A tryptophan on a strand, flanked by loops and a short helical stretch, marks the binding site on this target, a peptidase C39-like domain-containing protein from Eubacteriales. The structures and effects below are computed predictions that no experiment has checked.

Target sequence: MKKTLDYFMIEGTLGGNQEWFKNVVMYIGGCAAATACDCCIYLALRRGMRRLYPYDAAHLTREDYVAFSMKMKPYLRPRVNGVNKLYMFTEGFGKYLADAGERGLSFEELPGTESCGAAEAFIRRHIDSGYPVPYLMLRHKKAYYKDFVWHWFLCYGYEESEAGFRITVATYGESSTFLLSDLWDTGYDEKGGLIGIGCADYAALTSKNDY

Starting binder, a 65-residue minibinder: MTTEEMKELIKEVKDEFDMFFGGDFDPVYFAIKVSRLMKYLKSILGLTEAELKEFRRLLDEELEN

Structure prediction before any mutation:
């Protein structure tokens, strides 16, 4: 079973890139804001929520993305130890959505303390529904993941096979694929987690086809 | 970049993150922020290796105080 959301390119780069930011604070600590910016562009392009991206969605540019990140900054402003809690993302991004006039979305949080099986089901459900999944990782025991430590990135695909549950993520303008069971097993008590994005009445959604 | 410009940038980073330097911080988080700052100086501001070394010396002095 495999599903990859239809992401987007900005001047030949996969999604946006925090390293484009000229503001020193955003370059250093803007990963949550960059993840939210990518969410907004995805939702505008693929889910019709054009008001979330107040720039030319038909012609994505690096310059517009950088300007957009500065609008996002006050909603996901870093604090001591960064945007290191799931609620900081849901509350901050939620305020942006409300200010932009979008009321059709809701959030779910899955703490990193939940089982890997719960994380797999969470990712599958949201990706299958056409929504990417913001992912927060804090520390990790394996040096292999050094570039993803204390970092927000956006999960936009998964593949489940006999070899395991693999996820595809975007950050720094690049795509990476990881075995979720390895990534989820950080080796530290303090954990990040996942943000689910969905329809405002998602939990109460009734469809004759879904029963 | 002059020494005075470096000192002003260090102050700007501290002022912008005043909550981050005024409380308990995770040393891994902090190391990542310093590493990102050095990359910014090299990639965006184009500092030479000599300038990066001087900046790091000034940063270490500021953080000890």
């Amino acid at each position: 079973m495999k599903k990859t959301l239809d992401y987007f390119m900005i001047e030949g780069t996969l999604g946006g890139n925090q390293e484009w930011f000229k503001n020193v604070v955003m370059y250093i600590g803007g990963c949550a804001a960059a993840t939210a910016c990518d969410c907004c562009i995805y939702l505008a392009l693929r889910r019709g929520m054009r008001r979330l991206y107040p720039y030319d969605a038909a012609h994505l540019t690096r310059e517009d993305y950088v300007a957009f990140s500065m609008k996002m900054k006050p909603y996901l402003r870093p604090r001591v130890n960064g945007v290191n809690k799931l609620y900081m993302f849901t509350e901050g991004f939620g305020k942006y959505l409300a200010d932009a006039g979008e009321r059709g979305l809701s959030f779910e949080e899955l703490p990193g303390t939940e089982s890997c099986g719960a994380a797999e089901a969470f990712i599958r459900r949201h990706i299958d529904s056409g929504y990417p999944v913001p992912y927060l990782m804090l520390r990790h025991k394996k040096a292999y993941y050094k570039d993803f430590v204390w970092h927000w990135f956006l999960c936009y695909g998964y593949e489940e096979s006999e070899a395991g549950f693999r996820i595809t993520v975007a950050t720094y303008g690049e795509s990476s694929t990881f075995l979720l069971s390895d990534l989820w097993d950080t080796g530290y008590d303090e954990k990040g987690g996942l943000i689910g994005i969905g329809c405002a009445d998602y939990a109460a959604l009734t469809s004759k086809n879904d029963y | 970049m002059t020494t005075e410009e470096m000192k002003e940038l260090i102050k700007e980073v501290k002022d912008e993150f005043d909550m981050f330097f005024g409380g308990d911080f995770d040393p891994v988080y902090f190391a990542i922020k310093v590493s990102r700052l050095m990359k910014y100086l090299k990639s965006i501001l184009g500092l030479t290796e000599a300038e990066l070394k001087e900046f790091r010396r000034l940063l270490d002095e500021e953080l000890e105080n």

Replacements are always in the binder, and target residues are identified as such.

## Positions 40 and 43

What does Y40E/S43A do? Binder Y40, on helix 2, lies against target K22, V24 and Y27 and hydrogen-bonds to the K22 backbone, while S43 grazes target Y27.

Computed binding goes down sharply, and the starting design stays. The model cannot place this mutant reliably. A charged glutamate is probably a poor substitute for a ring on this largely nonpolar patch, though S43A may contribute.

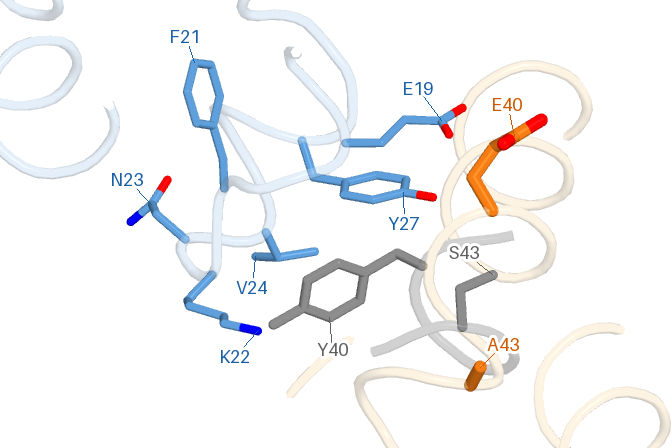
Y40E/S43A laid onto the starting pose near target K22, V24 and Y27, with old side chains gray, new ones orange and target residues blue. Only one of the repeated predictions is pictured each time, with dashes for its possible hydrogen bonds; the discussion ignores those that don't recur across predictions.

## Positions 32 and 33

How does I32M/K33V fare? On helix 2, I32 touches target V149, and K33 rests on target I28 and hydrogen-bonds to its backbone.

The pair is predicted to be harmless but brings no gain, so it is dropped. M32 only brushes target I28 and W150. V33 keeps the I28 contact without the hydrogen bond, which suggests that bond is dispensable.

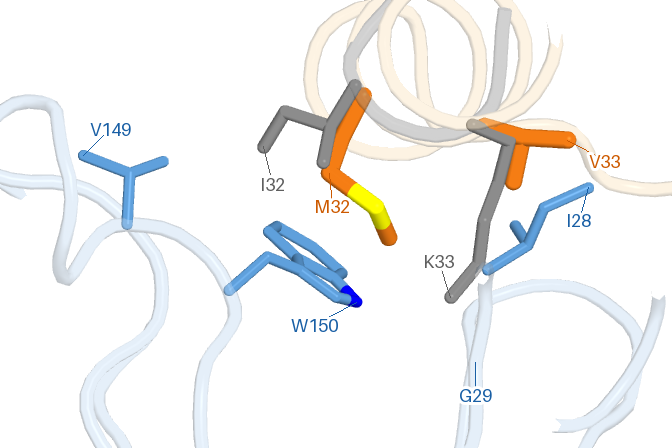
I32M/K33V beside target I28, V149 and W150.

## Positions 9 and 20

What follows from L9S/F20W? L9, on helix 1, sits against target V24, and loop residue F20 skims target V80.

This mutant is less likely to bind, by the model, and is discarded. W20 reaches target I28, but S9 makes no lasting contact. Losing leucine's nonpolar cover over V24 may be the cost, or the bulkier tryptophan may fit poorly.

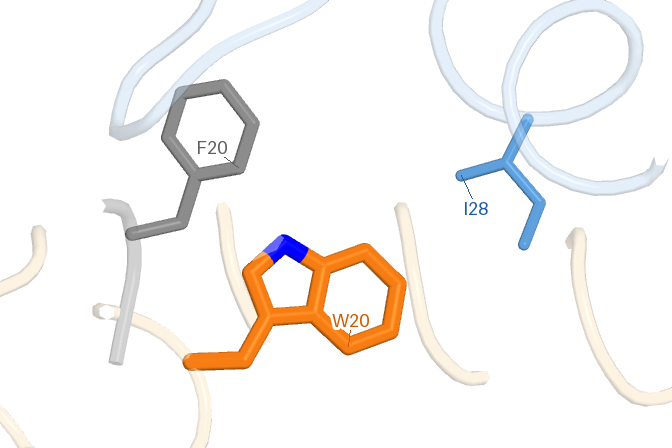
F20W near target I28, with the old binder laid onto the new pose.

## Positions 17 and 18

What about F17M/D18G? F17, on helix 1, contacts target V25 and P78, while D18 in the adjoining loop has no stable partner.

The pair is predicted to improve binding and becomes the best design so far. M17 keeps both contacts, adds target I28 and forms a backbone-to-backbone hydrogen bond with target V80, which G18 lightly touches. A flexible methionine and a pliable glycine may together let the chain settle against the target loop.

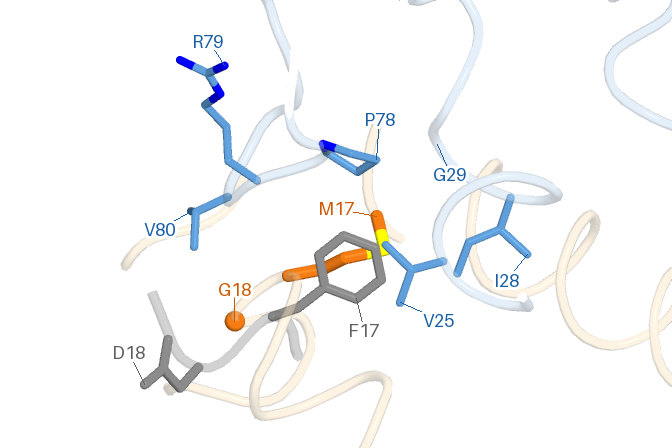
F17M/D18G among target V25, I28, P78 and V80.

## Positions 24 and 36

Does D24N/R36N matter? Loop residue D24 has a backbone hydrogen bond with target N81. R36, on helix 2, forms a salt bridge with target E19, hydrogen-bonds to the target Y27 backbone and contacts target Y27, I28 and Y172.

Computed binding holds about level, and neither replacement is kept. N24 merely grazes target V80 and N81, while N36 touches target I28 and bonds to its backbone. The arginine's network apparently matters less than its extent suggests.

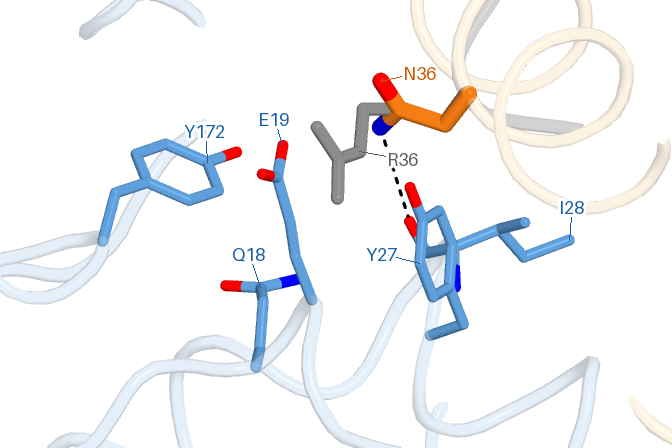
R36N near target E19, Y27, I28 and Y172.

## Positions 26 and 37

What comes of D26H/L37F? Loop residue D26 touches target W150, has a backbone hydrogen bond with target N81 and pairs with target R139, but lies near the like charge of target E190. L37, on helix 2, brushes target V24 and I28.

Predicted binding is essentially unchanged, so the pair is left behind. H26 keeps the N81 and W150 contacts, and F37 meets V24 and I28 more fully. Relief of the repulsion may be offset by the lost salt bridge.

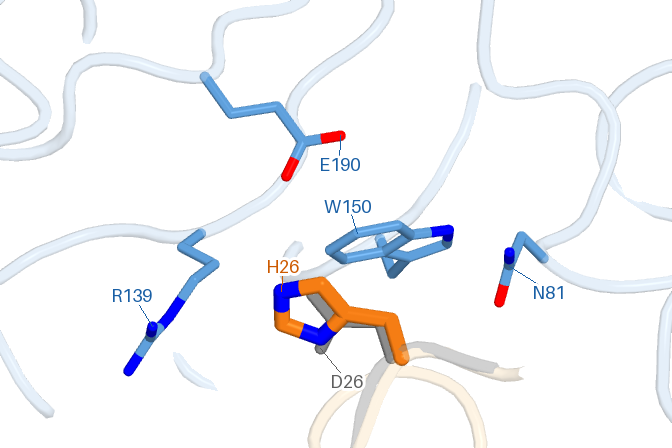
D26H among target N81, R139, W150 and E190.

## Positions 17 and 43

What happens with M17F/S43D? M17 contacts target V25, I28 and P78 and shares a backbone hydrogen bond with target V80. S43 skims target Y27.

The pair is predicted to weaken binding and is set aside. D43 still skims Y27. F17 keeps the nonpolar contacts and adds target G29, but the V80 bond disappears, as does binder E16's salt bridge with target K73. The rigid ring may hold the backbone away, although the new charge at 43 could also be responsible.

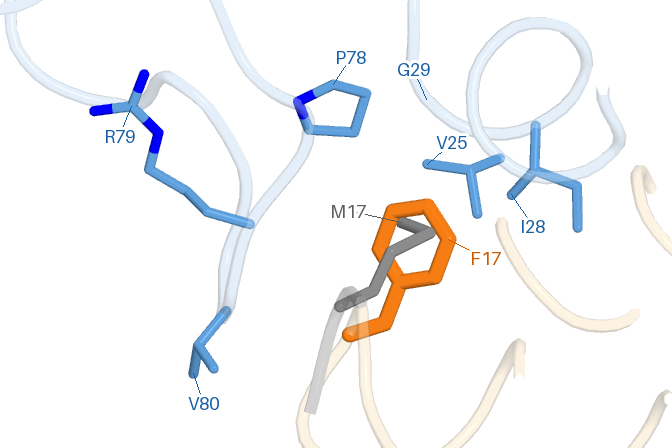
M17F among target V25, I28, P78 and V80.

## Positions 14 and 36

How does the model judge K14R/R36Q? K14, on helix 1, makes no steady contact, whereas R36 engages target E19, Y27, I28 and Y172.

The replacements are predicted to be harmless, with no benefit to carry forward. R14 also stays clear of the target. Q36 touches target I28 and hydrogen-bonds to target Y172, again suggesting that a neutral polar side chain suffices here.

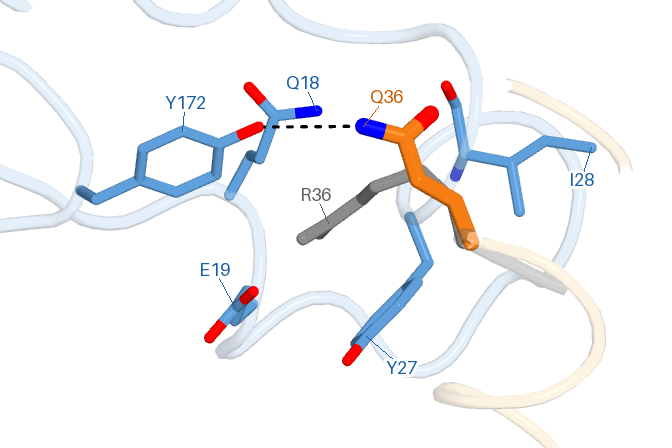
R36Q near target E19, Y27, I28 and Y172.

## Positions 16 and 36

And E16P/R36Q? E16, on helix 1, lies against target V25 and forms salt bridges with target K73 and R77. R36 has its network around target E19.

Computed binding goes down, and the mutant is dropped. Q36 behaves as before, when it was tolerated, so suspicion falls on the proline. P16 still touches V25 but forms neither salt bridge, and binder M17 loses its bond to target V80. Proline may distort the helix as well as remove a useful charge.

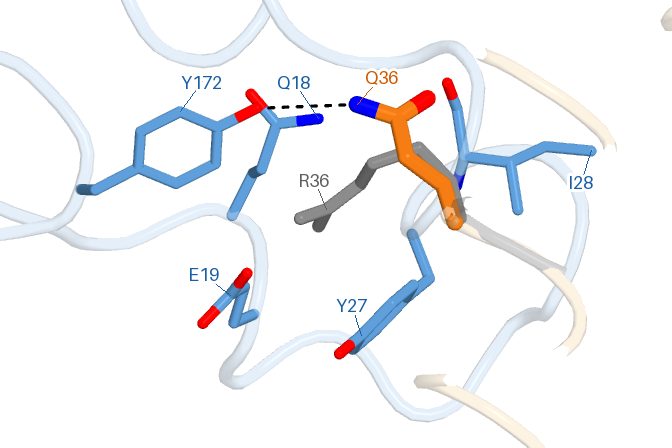
R36Q beside target E19, Y27, I28 and Y172.

## Positions 26 and 33

What does D26H/K33F bring? D26 sits among target N81, R139, W150 and E190, and K33 touches target I28 and bonds to its backbone.

This mutant is more likely to bind, by the model, and is now the best design so far. H26 keeps the N81 and W150 contacts, gives up the R139 salt bridge and hydrogen-bonds to E190. F33 rests on I28, a natural nonpolar partner. Because D26H brought no gain alongside L37F, the benefit may come from F33 or from the combination.

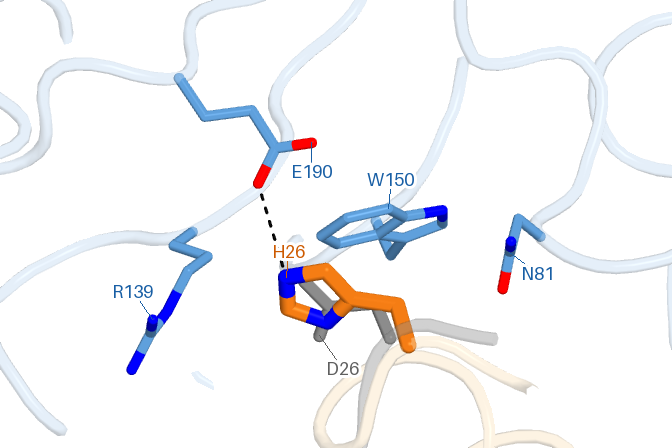
D26H beside target N81, R139, W150 and E190.

## Positions 24 and 37

What is the effect of D24N/L37F? D24 now only grazes target V80 and N81, and L37 contacts target I28.

Computed binding hardly moves, and the pair is not adopted. N24 has a backbone hydrogen bond with N81, and F37 reaches target V24 as well as I28. These extra contacts seem to add little.

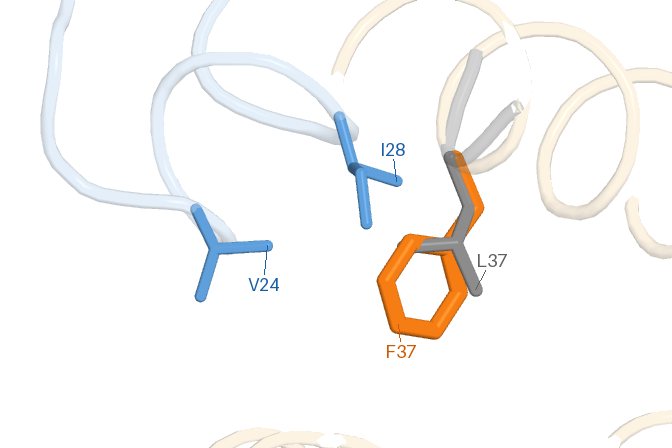
L37F next to target V24 and I28.

## Positions 37 and 44

Does L37F/I44Q change the picture? L37 touches target I28, and I44, on helix 2, lies against target Y27.

The mutant is about as likely to bind, by the model, and is passed over. F37 again spans target V24 and I28, and Q44 keeps the Y27 contact. Position 44 may be exposed enough to accept a polar side chain.

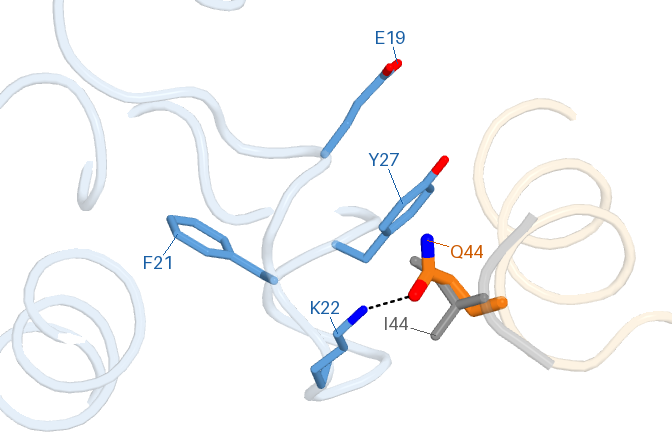
I44Q near target K22 and Y27.

## Positions 32 and 44

Where does I32V/I44Q lead? I32 sits against target V149 and W150, and I44 against target Y27.

The pair is predicted to be harmless, and the best design so far stays. Q44 still meets Y27, while the shorter V32 only just reaches its two partners. As with methionine earlier, a close fit at 32 appears optional.

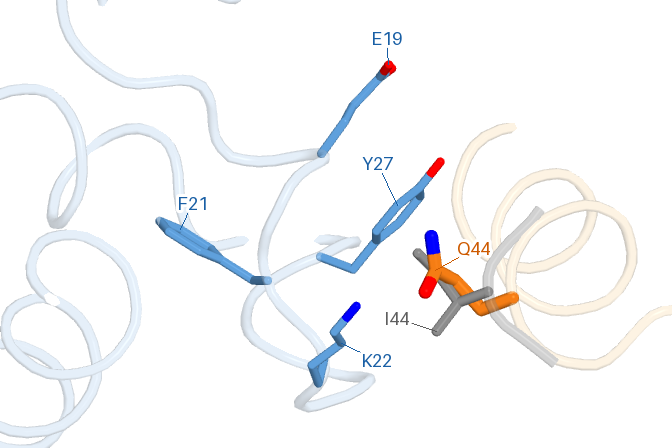
I44Q beside target K22 and Y27.

## Positions 24 and 36 again

How does D24N/R36N behave in the present design? D24 brushes target V80 and N81, while R36 pairs with target E19 and touches and hydrogen-bonds to target Y27 and Y172, also contacting target I28.

Predicted binding is again about the same, and nothing is kept. N24 has a backbone bond with N81, and N36 touches I28 and bonds to its backbone. The arginine thus looks replaceable in both settings.

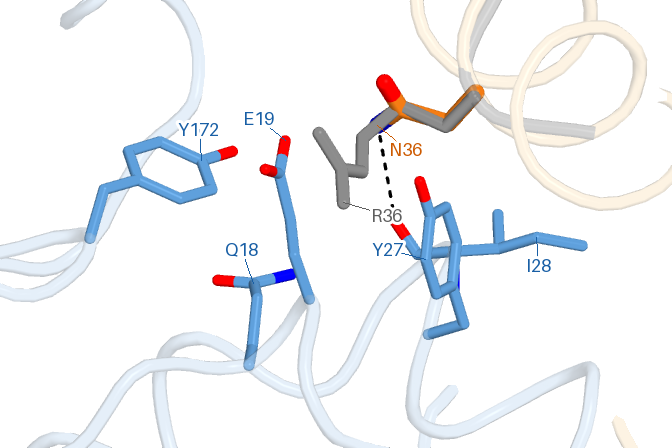
R36N among target E19, Y27, I28 and Y172.

## Positions 25 and 40

What results from F25Q/Y40M? Loop residue F25 rests on target V80. Y40 covers target K22, V24 and Y27 and hydrogen-bonds to the K22 backbone.

The pair is predicted to impair binding severely and is discarded. Q25 still touches V80, and M40 keeps all three neighbours but loses the hydrogen bond. Both mutants lacking Y40 fare very badly, suggesting that its ring and hydroxyl matter, though each carries a second replacement.

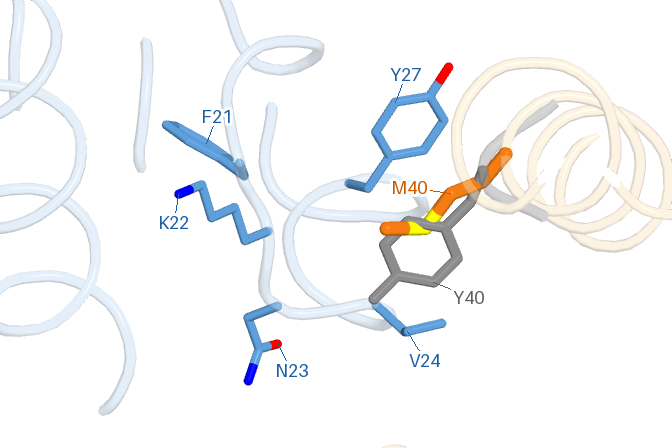
Y40M against target K22, V24 and Y27.

## Positions 17 and 33

What does the model make of M17S/F33M? M17 contacts target V25, P78 and R79 and has its backbone bond with target V80, while F33 lies on target I28.

The pair is predicted to be harmful and is dropped. S17 only skims its former partners and loses the bond, and M33 makes slight contact with target I28 and G29. Thinner nonpolar packing at either position could explain the decline.

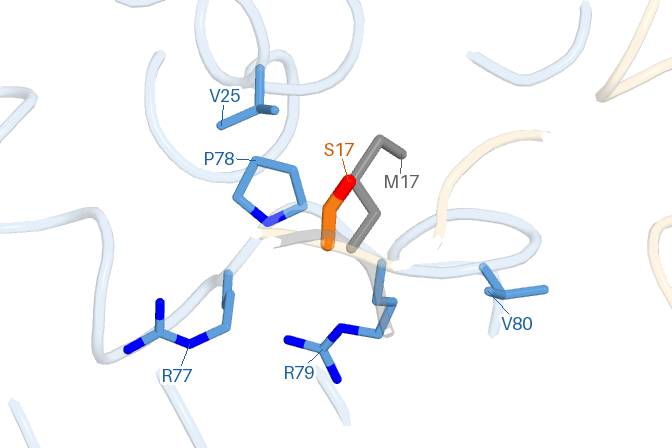
M17S near target V25, P78, R79 and V80.

## What this target wants

The best design overall carries F17M/D18G/D26H/K33F. It is far more likely to bind than the start, by the model, and its interface is predicted with confidence.

Final sequence: MTTEEMKELIKEVKDEMGMFFGGDFHPVYFAIFVSRLMKYLKSILGLTEAELKEFRRLLDEELEN

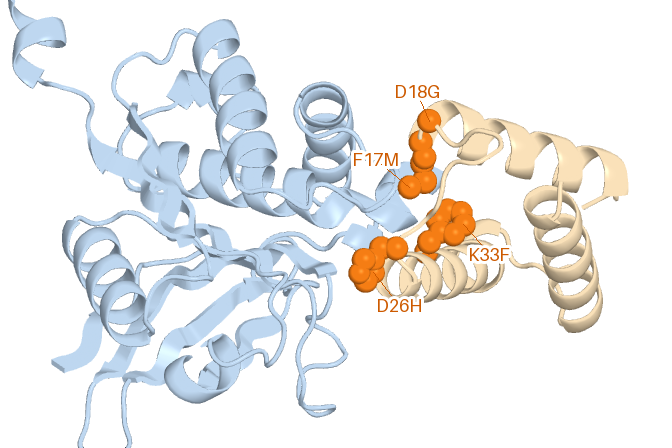
The final complex, with the target pale blue, the binder pale orange and side chains that differ from the start as orange spheres.

The predictions favor a binder that covers the target's nonpolar V24, V25, Y27 and I28 and hydrogen-bonds to the backbone of the target loop around V80. Since replacements came in pairs, individual roles remain inferences.

On helix 2, they favor tyrosine at 40, reaching the target K22 backbone, and phenylalanine at 33 against target I28. On helix 1, they favor leucine at 9, glutamate at 16 near target K73, and methionine at 17 followed by glycine. In the loop, the preferred design has phenylalanine at 25 on target V80 and histidine at 26 between target W150 and E190. Binder positions 14, 24, 32, 36, 37 and 44 tolerate the alternatives tried.

The predictions argue against giving up Y40, putting proline at 16, or shrinking the nonpolar side chains at 9 and 17 to serine.